Mutating a nanobody against the KCTD19 BTB domain

The target is the BTB domain of human BTB/POZ domain-containing protein KCTD19: IKVYVGSHWYATTLQTLLKYPELLSNPQRVYWITYGQTLLIHGDGQMFRHILNFLRLGKLFLPSEFKEWPLFCQEVEEYHIPSLSEAL

The starting nanobody, numbered sequentially rather than by an antibody scheme: EVQLLESGGGEVQPGGSLRLSCAASGFTDDINYMSWYRQAPGKQREWVSTIDPDGDTDYAESVKGRFTISRDNAKNTLYLQMSSLRAEDTAVYYCAKLGLVLINPYLGHLKLYWGQGTLVTVKP

The predicted pose of the binder on its target:
Amino acid sequence: IKVYVGSHWYATTLQTLLKYPELLSNPQRVYWITYGQTLLIHGDGQMFRHILNFLRLGKLFLPSEFKEWPLFCQEVEEYHIPSLSEAL
Amino acid sequence: EVQLLESGGGEVQPGGSLRLSCAASGFTDDINYMSWYRQAPGKQREWVSTIDPDGDTDYAESVKGRFTISRDNAKNTLYLQMSSLRAEDTAVYYCAKLGLVLINPYLGHLKLYWGQGTLVTVKP
Repeated sequence: IKVYVGSHWYATTLQTLLKYPELLSNPQRVYWITYGQTLLIHGDGQMFRHILNFLRLGKLFLPSEFKEWPLFCQEVEEYHIPSLSEAL
Repeated sequence: EVQLLESGGGEVQPGGSLRLSCAASGFTDDINYMSWYRQAPGKQREWVSTIDPDGDTDYAESVKGRFTISRDNAKNTLYLQMSSLRAEDTAVYYCAKLGLVLINPYLGHLKLYWGQGTLVTVKP
């Protein structure tokens, strides 16, 4: 499926997202477009790439000297994914 | 009306086997992802296994090789065959099915529907 976040898009599977189902249970941020099998997510599109990698891998890999910690932490809090919040 | 009815939980000894069932009804969309999750006392709910519309399966590392997810499309029933059970497998097991709630014909929300849970206890 396709996931749009901000001005960014990502390709993933619902199987990956179902490992952490709290993402899909967020009606304030997450919408389904009925044709094209697309999720539309309100959020920071660049920060979402790190979140998506967590959903794929089960752990958080960030660059050394990651400079956007406050913005990233704020985005993480808005998704309400307990396992992700614990990985910070 | 969407319903998920779980059964098959109980007590088993370590190394034992158990088969969980989940009968699904009332779904009108074609999003056919079904999953098992579990929650041990005092812990967060964790993902166990998923079967997708094509029948492809995926498992958490902690259960690979021991648990098998399957689905009978004719009966609309999800199964979890558990083998080589361990004390750490003790939990309430939940069946879940992904569904679609439409706002309008073009837009909706995905929603995960949950069963009531069935208790699996592996006695030491």

Every structure and every effect on binding reported here is a computational prediction, not an experimental measurement.

The first design applies Pro105→Ser + Tyr106→Asn + Gly108→Ile + Leu112→Thr to the binder's CDR3, and it ranks lower than the start. Positions 105 and 106 lose their backbone hydrogen bonds to target Thr34. Thr112 trades leucine's nonpolar contact with target Leu18 and Pro21 for a hydrogen bond to Ser25. These losses may outweigh the new packing of Ile108 on target Trp32 and Thr34. The start remains the running best.

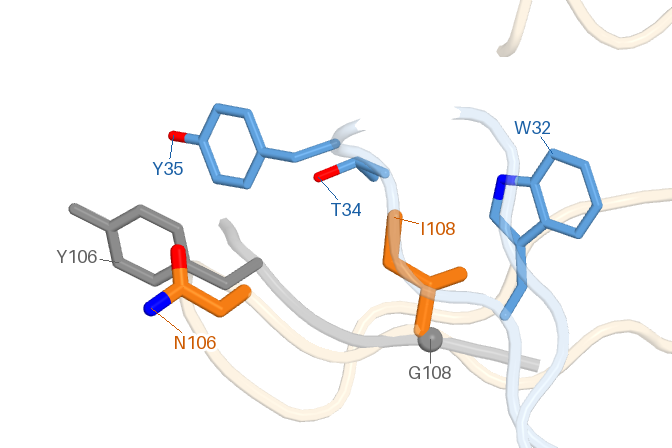
Binder Tyr106→Asn + Gly108→Ile near target Trp32, Thr34 and Tyr35, with old side chains gray, new ones orange and target residues blue. In every panel, a dashed line is a polar contact in that particular model; the text counts only contacts that most of the models share.

With Ile31→Leu + Asp56→Gly + Leu98→Arg + Gly108→Thr, the nanobody is far less likely to bind, by the model. No reliable pose emerges, so there are no new contacts to read. Arg98 puts a charge where leucine touched target Leu14, and Thr108 adds a branched side chain where the backbone paired with target Trp32. Either could be disruptive, but neither is isolated.

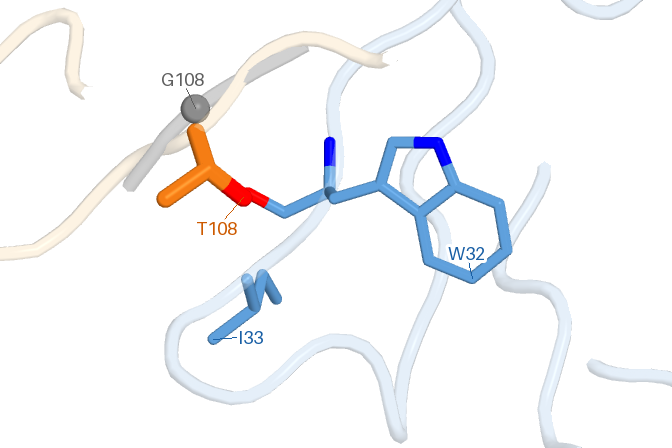
Binder Gly108→Thr beside target Trp32 and Ile33.

Asp30→Asn + Tyr33→Asp + Gly99→Ser + His109→Arg leaves the prediction about level and is not kept. Binder positions 30 and 99 make no lasting contact before or after. The smaller Asp33 still reaches target Leu14 but gives up Gln15 and Leu18. Arg109 replaces a hydrogen bond to the target's Val30 backbone with bonds to its Pro27 backbone and Tyr31, so gains and losses may cancel.

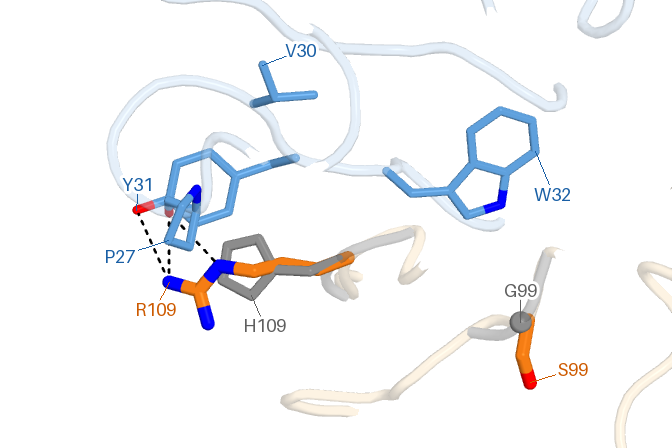
Binder His109→Arg + Gly99→Ser with target Pro27, Val30, Tyr31 and Trp32.

Tyr106→Asn alone ranks about the same as the start, which stays in place. The ring's contact with target Tyr35 goes, while the backbone hydrogen bonds to target Thr34 survive. This suggests that the main chain matters more here than the aromatic ring.

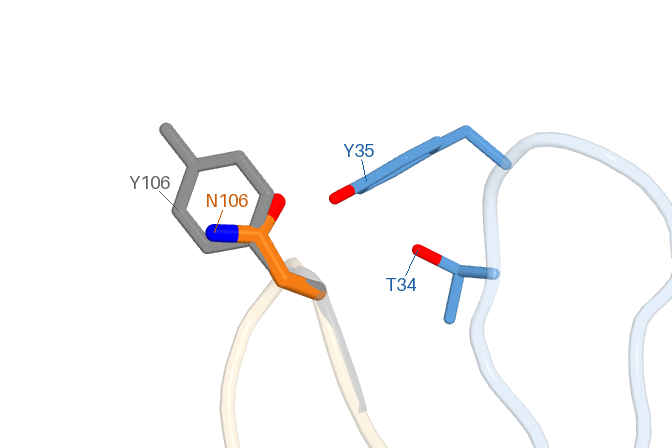
Binder Tyr106→Asn beside target Thr34 and Tyr35.

Leu110→Phe comes out ahead in the prediction and becomes the running best. Leucine at this CDR3 position touches target Trp32 and Leu39, and phenylalanine keeps both while reaching Leu14 and Leu24. The larger ring probably fills this hydrophobic patch more completely. Binder Leu98 moves from target Leu14 to Leu24, and the gain comes despite binder Asp58 losing its salt bridge to target Lys19.

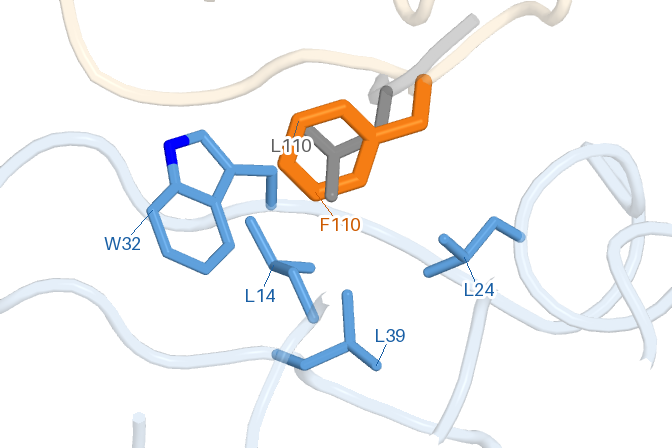
Binder Leu110→Phe among target Leu14, Leu24, Trp32 and Leu39.

Added to that design, Tyr33→His + Asp56→Asn + Tyr106→Asn + His109→Tyr has little predicted effect and is set aside. His33 in CDR1 covers target Leu14, Gln15 and Leu18 as tyrosine did, one ring standing in for another. Asn56 makes no lasting contact, and Asn106 preserves the bonds to target Thr34. Tyr109 keeps target Pro27 but lets go of Val30 and Tyr31, with no evident net cost.

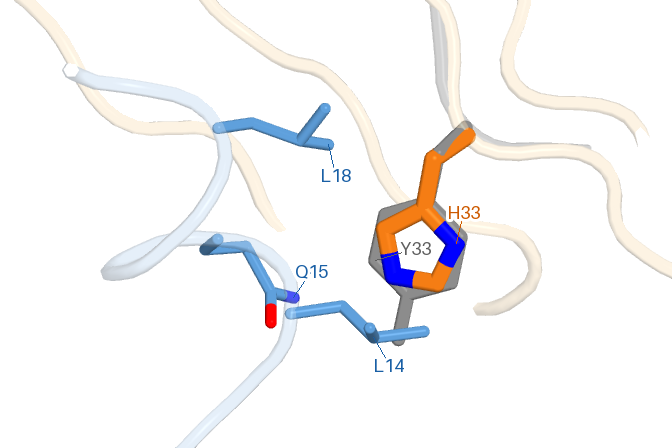
Binder Tyr33→His against target Leu14, Gln15 and Leu18.

Leu102→Trp + Pro105→Gln + Tyr106→Leu + Phe110→Leu is expected to hurt. Trp102 gains contact with target Thr34, but backbone hydrogen bonding to that residue from binder positions 105 and 106 thins out. Leu110 also falls short of target Leu14 and Leu24, undoing the earlier gain in packing, which plausibly accounts for part of the drop.

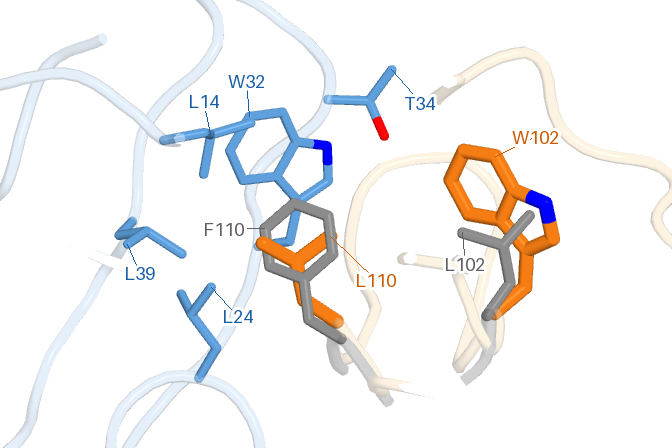
Binder Phe110→Leu + Leu102→Trp with target Leu14, Leu24, Trp32, Thr34 and Leu39.

Asp58→Asn in CDR2 ranks level with the running best and is not adopted. The aspartate by now only grazes target Lys19, and the asparagine only grazes target Gln15. With the salt bridge already gone, removing the charge seems to cost little.

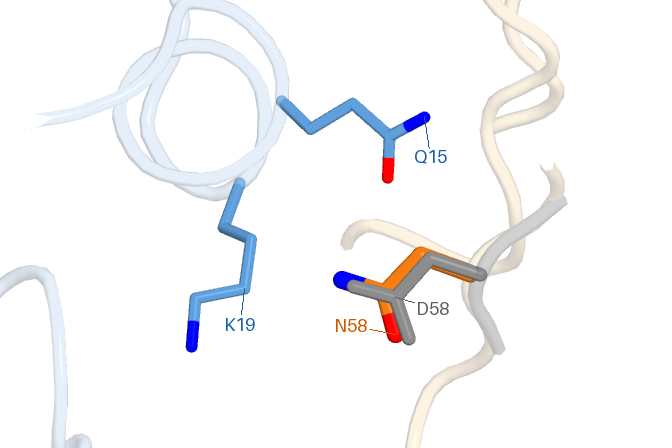
Binder Asp58→Asn near target Gln15 and Lys19.

For Asp58→Asn + Leu102→Arg + Tyr106→Asn + His109→Tyr, the predicted effect is positive, and all four join Phe110 in the running best. Arg102 hydrogen-bonds to target Thr34, which leucine hardly reached. The Asn106 amide bonds to the backbone of target Thr34 and Tyr35, and the residue rests against Tyr35. Asn58 stays marginal, and Tyr109 holds only target Pro27. Polar groups may suit the hydrogen-bonding partners around target Thr34. Arg102 is the only mutation not already seen in a neutral design, but it is not tested alone, so the credit belongs to the combination.

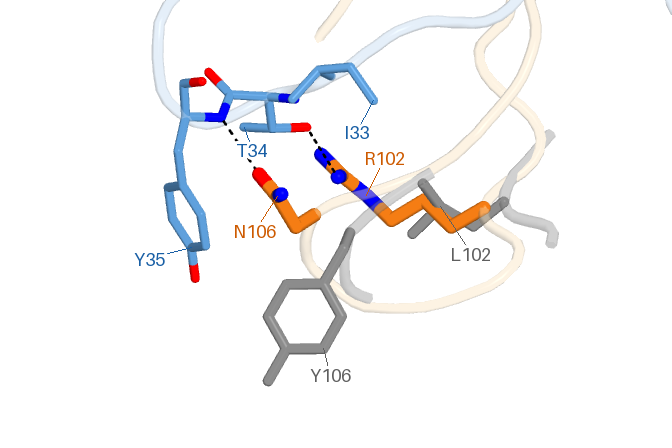
Binder Tyr106→Asn + Leu102→Arg along target Ile33, Thr34 and Tyr35.

Asp56→Asn makes no appreciable difference to the prediction and is left out. This CDR2 residue bonds to target Gln15 through its backbone, which either amino acid can do, so its charge appears unimportant.

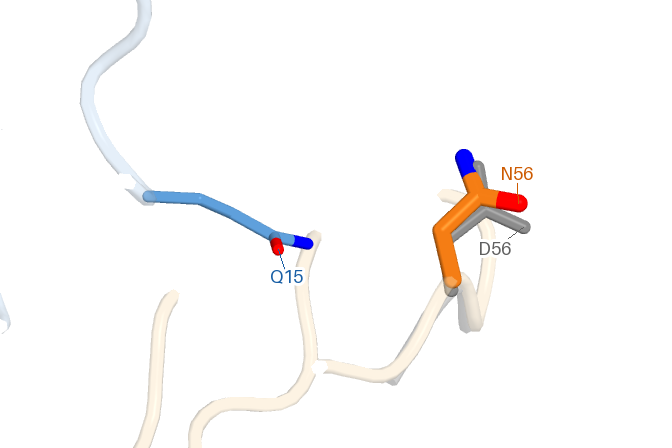
Binder Asp56→Asn beside target Gln15.

Leu98→Phe ranks lower than the running best. Leucine at the base of CDR3 touches target Leu24, and the ring adds Leu18 and Pro21. Other binder residues lose out, however: Phe110 parts from target Leu14, Leu112 from target Leu18, and Asp52 no longer hydrogen-bonds to target Gln15. The extra bulk seems to displace side chains that were already well placed.

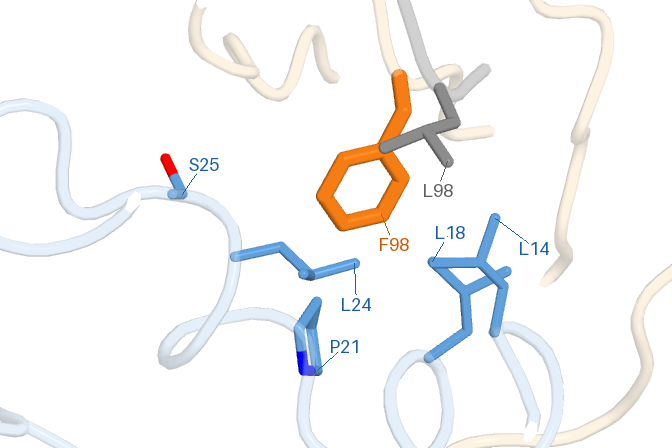
Binder Leu98→Phe among target Leu14, Leu18, Pro21, Leu24 and Ser25.

The reversion Phe110→Leu comes out behind in the prediction. Leucine retains target Trp32 but loses Leu14, Leu24 and Leu39. The swap has now been isolated in both directions, and both results support the idea that this patch suits the broader aromatic side chain.

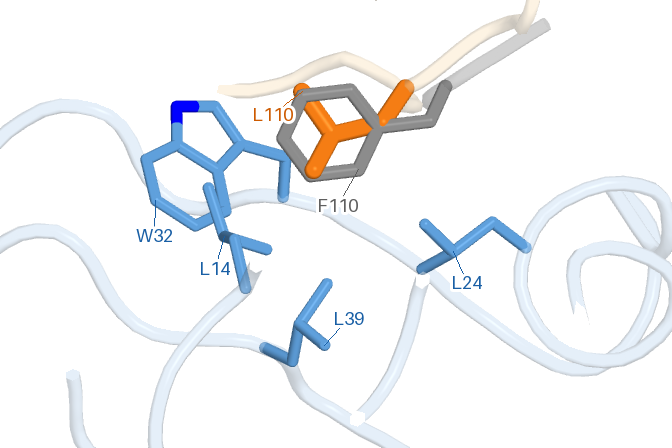
Binder Phe110→Leu among target Leu14, Leu24, Trp32 and Leu39.

Leu98→Tyr + Asn106→Tyr + Leu107→Phe + Tyr109→Thr has a negative predicted effect. With a ring at 98, binder Phe110 and Leu112 again lose target Leu14 and Leu18, respectively. Tyr106 only brushes the target, and the hydrogen bonds from binder positions 102 and 106 to target Thr34 disappear. Phe107 settles on target Tyr31 and Ile33, and the Thr109 backbone bonds to target Trp32, but these additions apparently do not compensate.

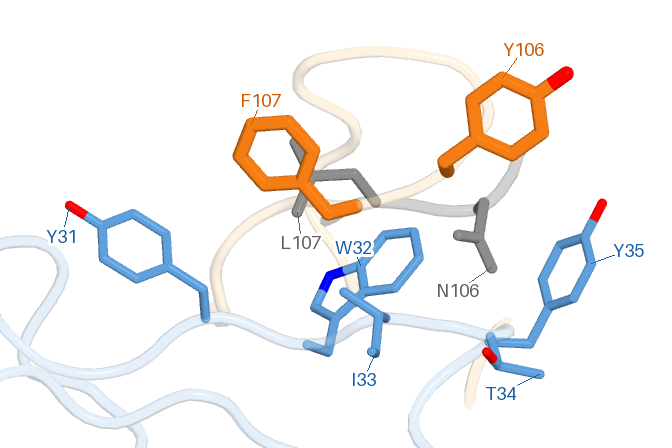
Binder Asn106→Tyr + Leu107→Phe along the target stretch from Tyr31 to Tyr35.

A design carrying Tyr33→Asp + Asn58→Asp + Asn106→Tyr + Phe110→Leu is less likely to bind, by the model. Asp33 loses target Gln15, and Asp58 does not recover a salt bridge to target Lys19. Tyr106 keeps the backbone pairing with target Thr34 but lacks the amide's bonds. Leu110 again misses target Leu14 and Leu24, and since that mutation ranks lower by itself, it is a likely contributor.

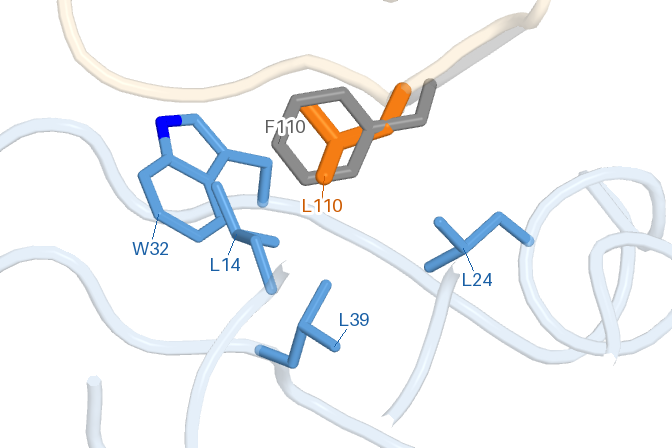
Binder Phe110→Leu with target Leu14, Leu24, Trp32 and Leu39.

Asp52→Leu is expected to hurt badly. The CDR2 aspartate hydrogen-bonds to target Gln15, whereas leucine can only lie against Gln15 and Leu18. The whole nanobody shifts, and its framework Tyr37 loses both the hydrogen bond to the target's Leu18 backbone and its contact with Pro21. A small polar residue at 52 may therefore help set the docking position.

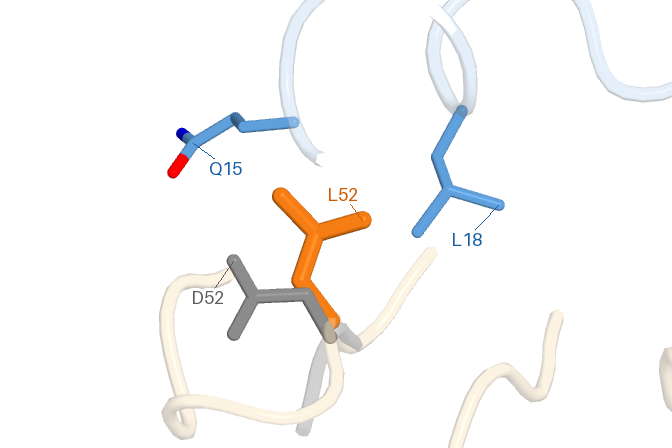
Binder Asp52→Leu near target Gln15 and Leu18, with the old binder laid onto the new pose.

Asn58→Ile is roughly neutral in the prediction, so asparagine stays. Isoleucine makes fuller contact with target Gln15, but binder Asp52 loses its hydrogen bond to that same residue, perhaps an even trade.

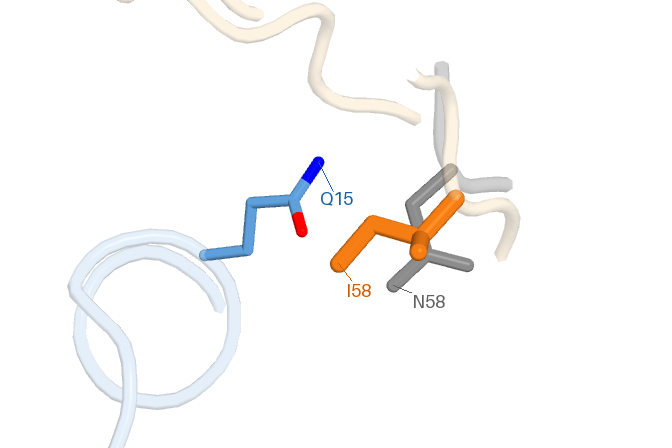
Binder Asn58→Ile beside target Gln15.

Gly99→Asp ranks far higher and is carried into the running best. Neither residue at this CDR3 position makes lasting contact with the target, so direct contacts do not explain the gain. Elsewhere, binder Ile31, Trp47 and Thr50 now meet target Thr34, Gln15 and Leu18, respectively, while binder Tyr33 leaves target Leu18 and binder Gln44 leaves target Pro82 and Ser83. Aspartate might favor a useful loop shape. Serine here was part of a neutral design, so merely replacing a flexible glycine may not be enough.

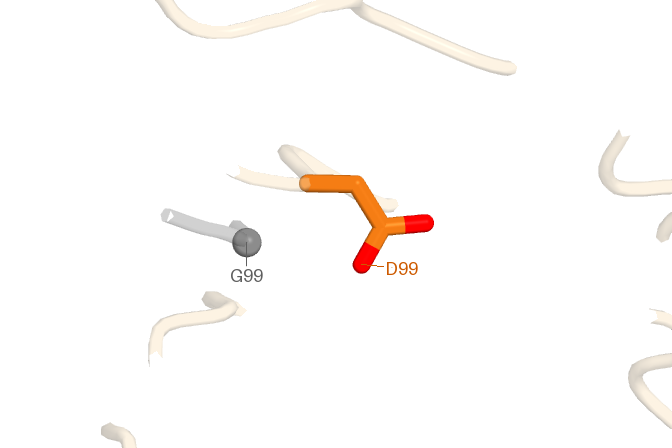
Binder Gly99→Asp, with no target residue close enough to be drawn.

Arg102→His + Ile103→Leu + Leu107→Val + Gly108→Leu falls behind the new running best in the prediction. Leu103 keeps target Tyr31, Val107 leans on target Tyr31 and Ile33, and Leu108 adds packing on target Trp32 and Thr34 while retaining its backbone pairing. Against that, His102 has no lasting contact, and binder Pro105 and Phe110 lose backbone hydrogen bonds to target Thr34 and Ser25, respectively. As in the first design, bulk at 108 may unsettle the loop, though it is not isolated.

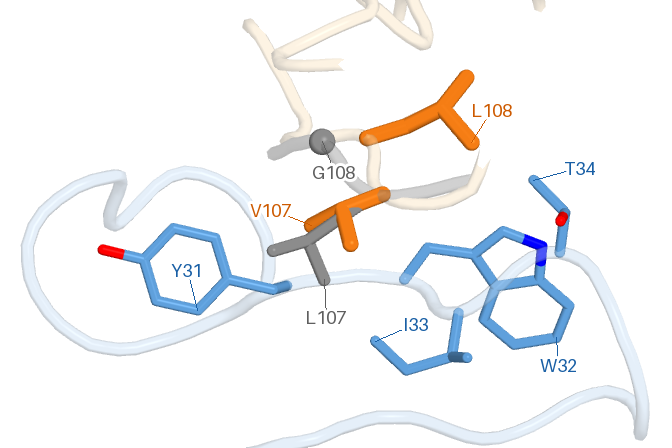
Binder Leu107→Val + Gly108→Leu along target Tyr31, Trp32, Ile33 and Thr34.

For Leu100→Ile + Ile103→Val + Tyr109→Ile + Leu112→Arg, the predicted effect is strongly negative. Ile100 still meets target Trp32, but the shorter Val103 loses target Tyr31, and Ile109 moves from target Pro27 to Tyr31. Arg112 keeps target Pro21 while losing Glu22 and the backbone bond to Ser25. The nanobody moves on the target, and its Arg45 loses a salt bridge to target Glu22. A long charged side chain may fit poorly at 112, although any of the four mutations could contribute.

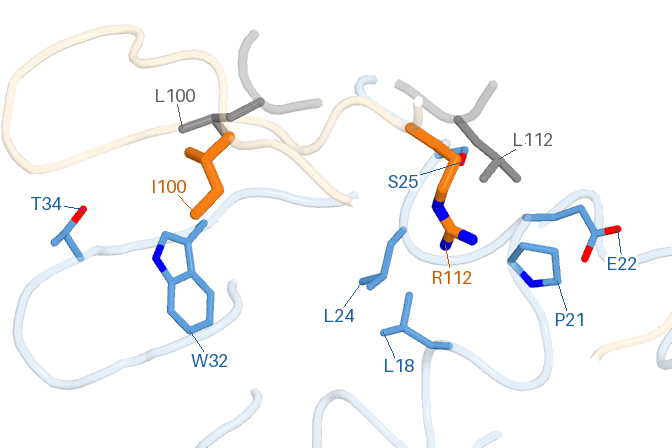
Binder Leu112→Arg + Leu100→Ile with target residues including Pro21, Glu22, Ser25 and Trp32.

The best design overall carries Asp58→Asn + Gly99→Asp + Leu102→Arg + Tyr106→Asn + His109→Tyr + Leu110→Phe. It ranks far higher than the start, and its interface is predicted with confidence.

Its sequence is: EVQLLESGGGEVQPGGSLRLSCAASGFTDDINYMSWYRQAPGKQREWVSTIDPDGDTNYAESVKGRFTISRDNAKNTLYLQMSSLRAEDTAVYYCAKLDLVRINPNLGYFKLYWGQGTLVTVKP

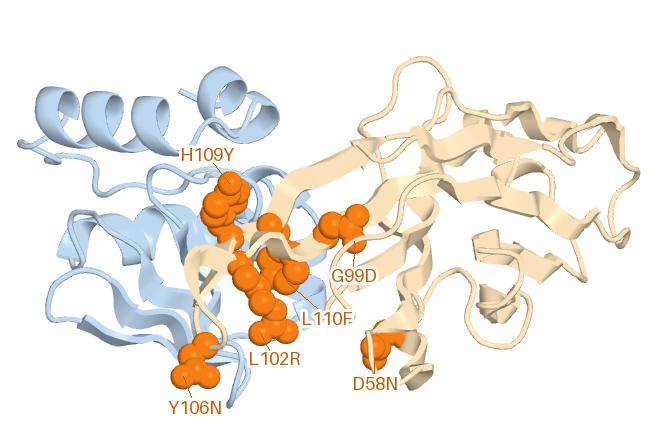
The whole final complex, with the target pale blue, the binder pale orange and side chains that differ from the start as orange spheres.

The predictions favor a binder whose CDR3 pairs its backbone with target Trp32 and Thr34, through positions 108 and 106, and covers the nearby hydrophobic surface with side chains of the appropriate size. The clearest preferences, each backed by a single mutation, are phenylalanine over leucine at 110, against target Leu24 and Trp32; leucine over phenylalanine at 98; aspartate over glycine at 99; and aspartate over leucine at 52. Neither aspartate makes a steady target contact in the final model, so their value may be indirect. Asn58, Arg102, Asn106 and Tyr109 are supported only as a set. Around this core, binder Tyr37, Leu112 and Trp114 gather on target Pro21, and binder Arg45 pairs with target Glu22. Binder positions 56 and 58 tolerate the single mutations tried.

The predictions disfavor a ring at 98, a return to leucine at 110 and leucine at 52. Every design that replaces binder Pro105, Gly108 or Leu112 also ranks lower, though always alongside other mutations, so keeping them is the cautious choice. Added packing tends not to pay in the model when it displaces neighboring side chains or costs the loop its backbone hydrogen bonds.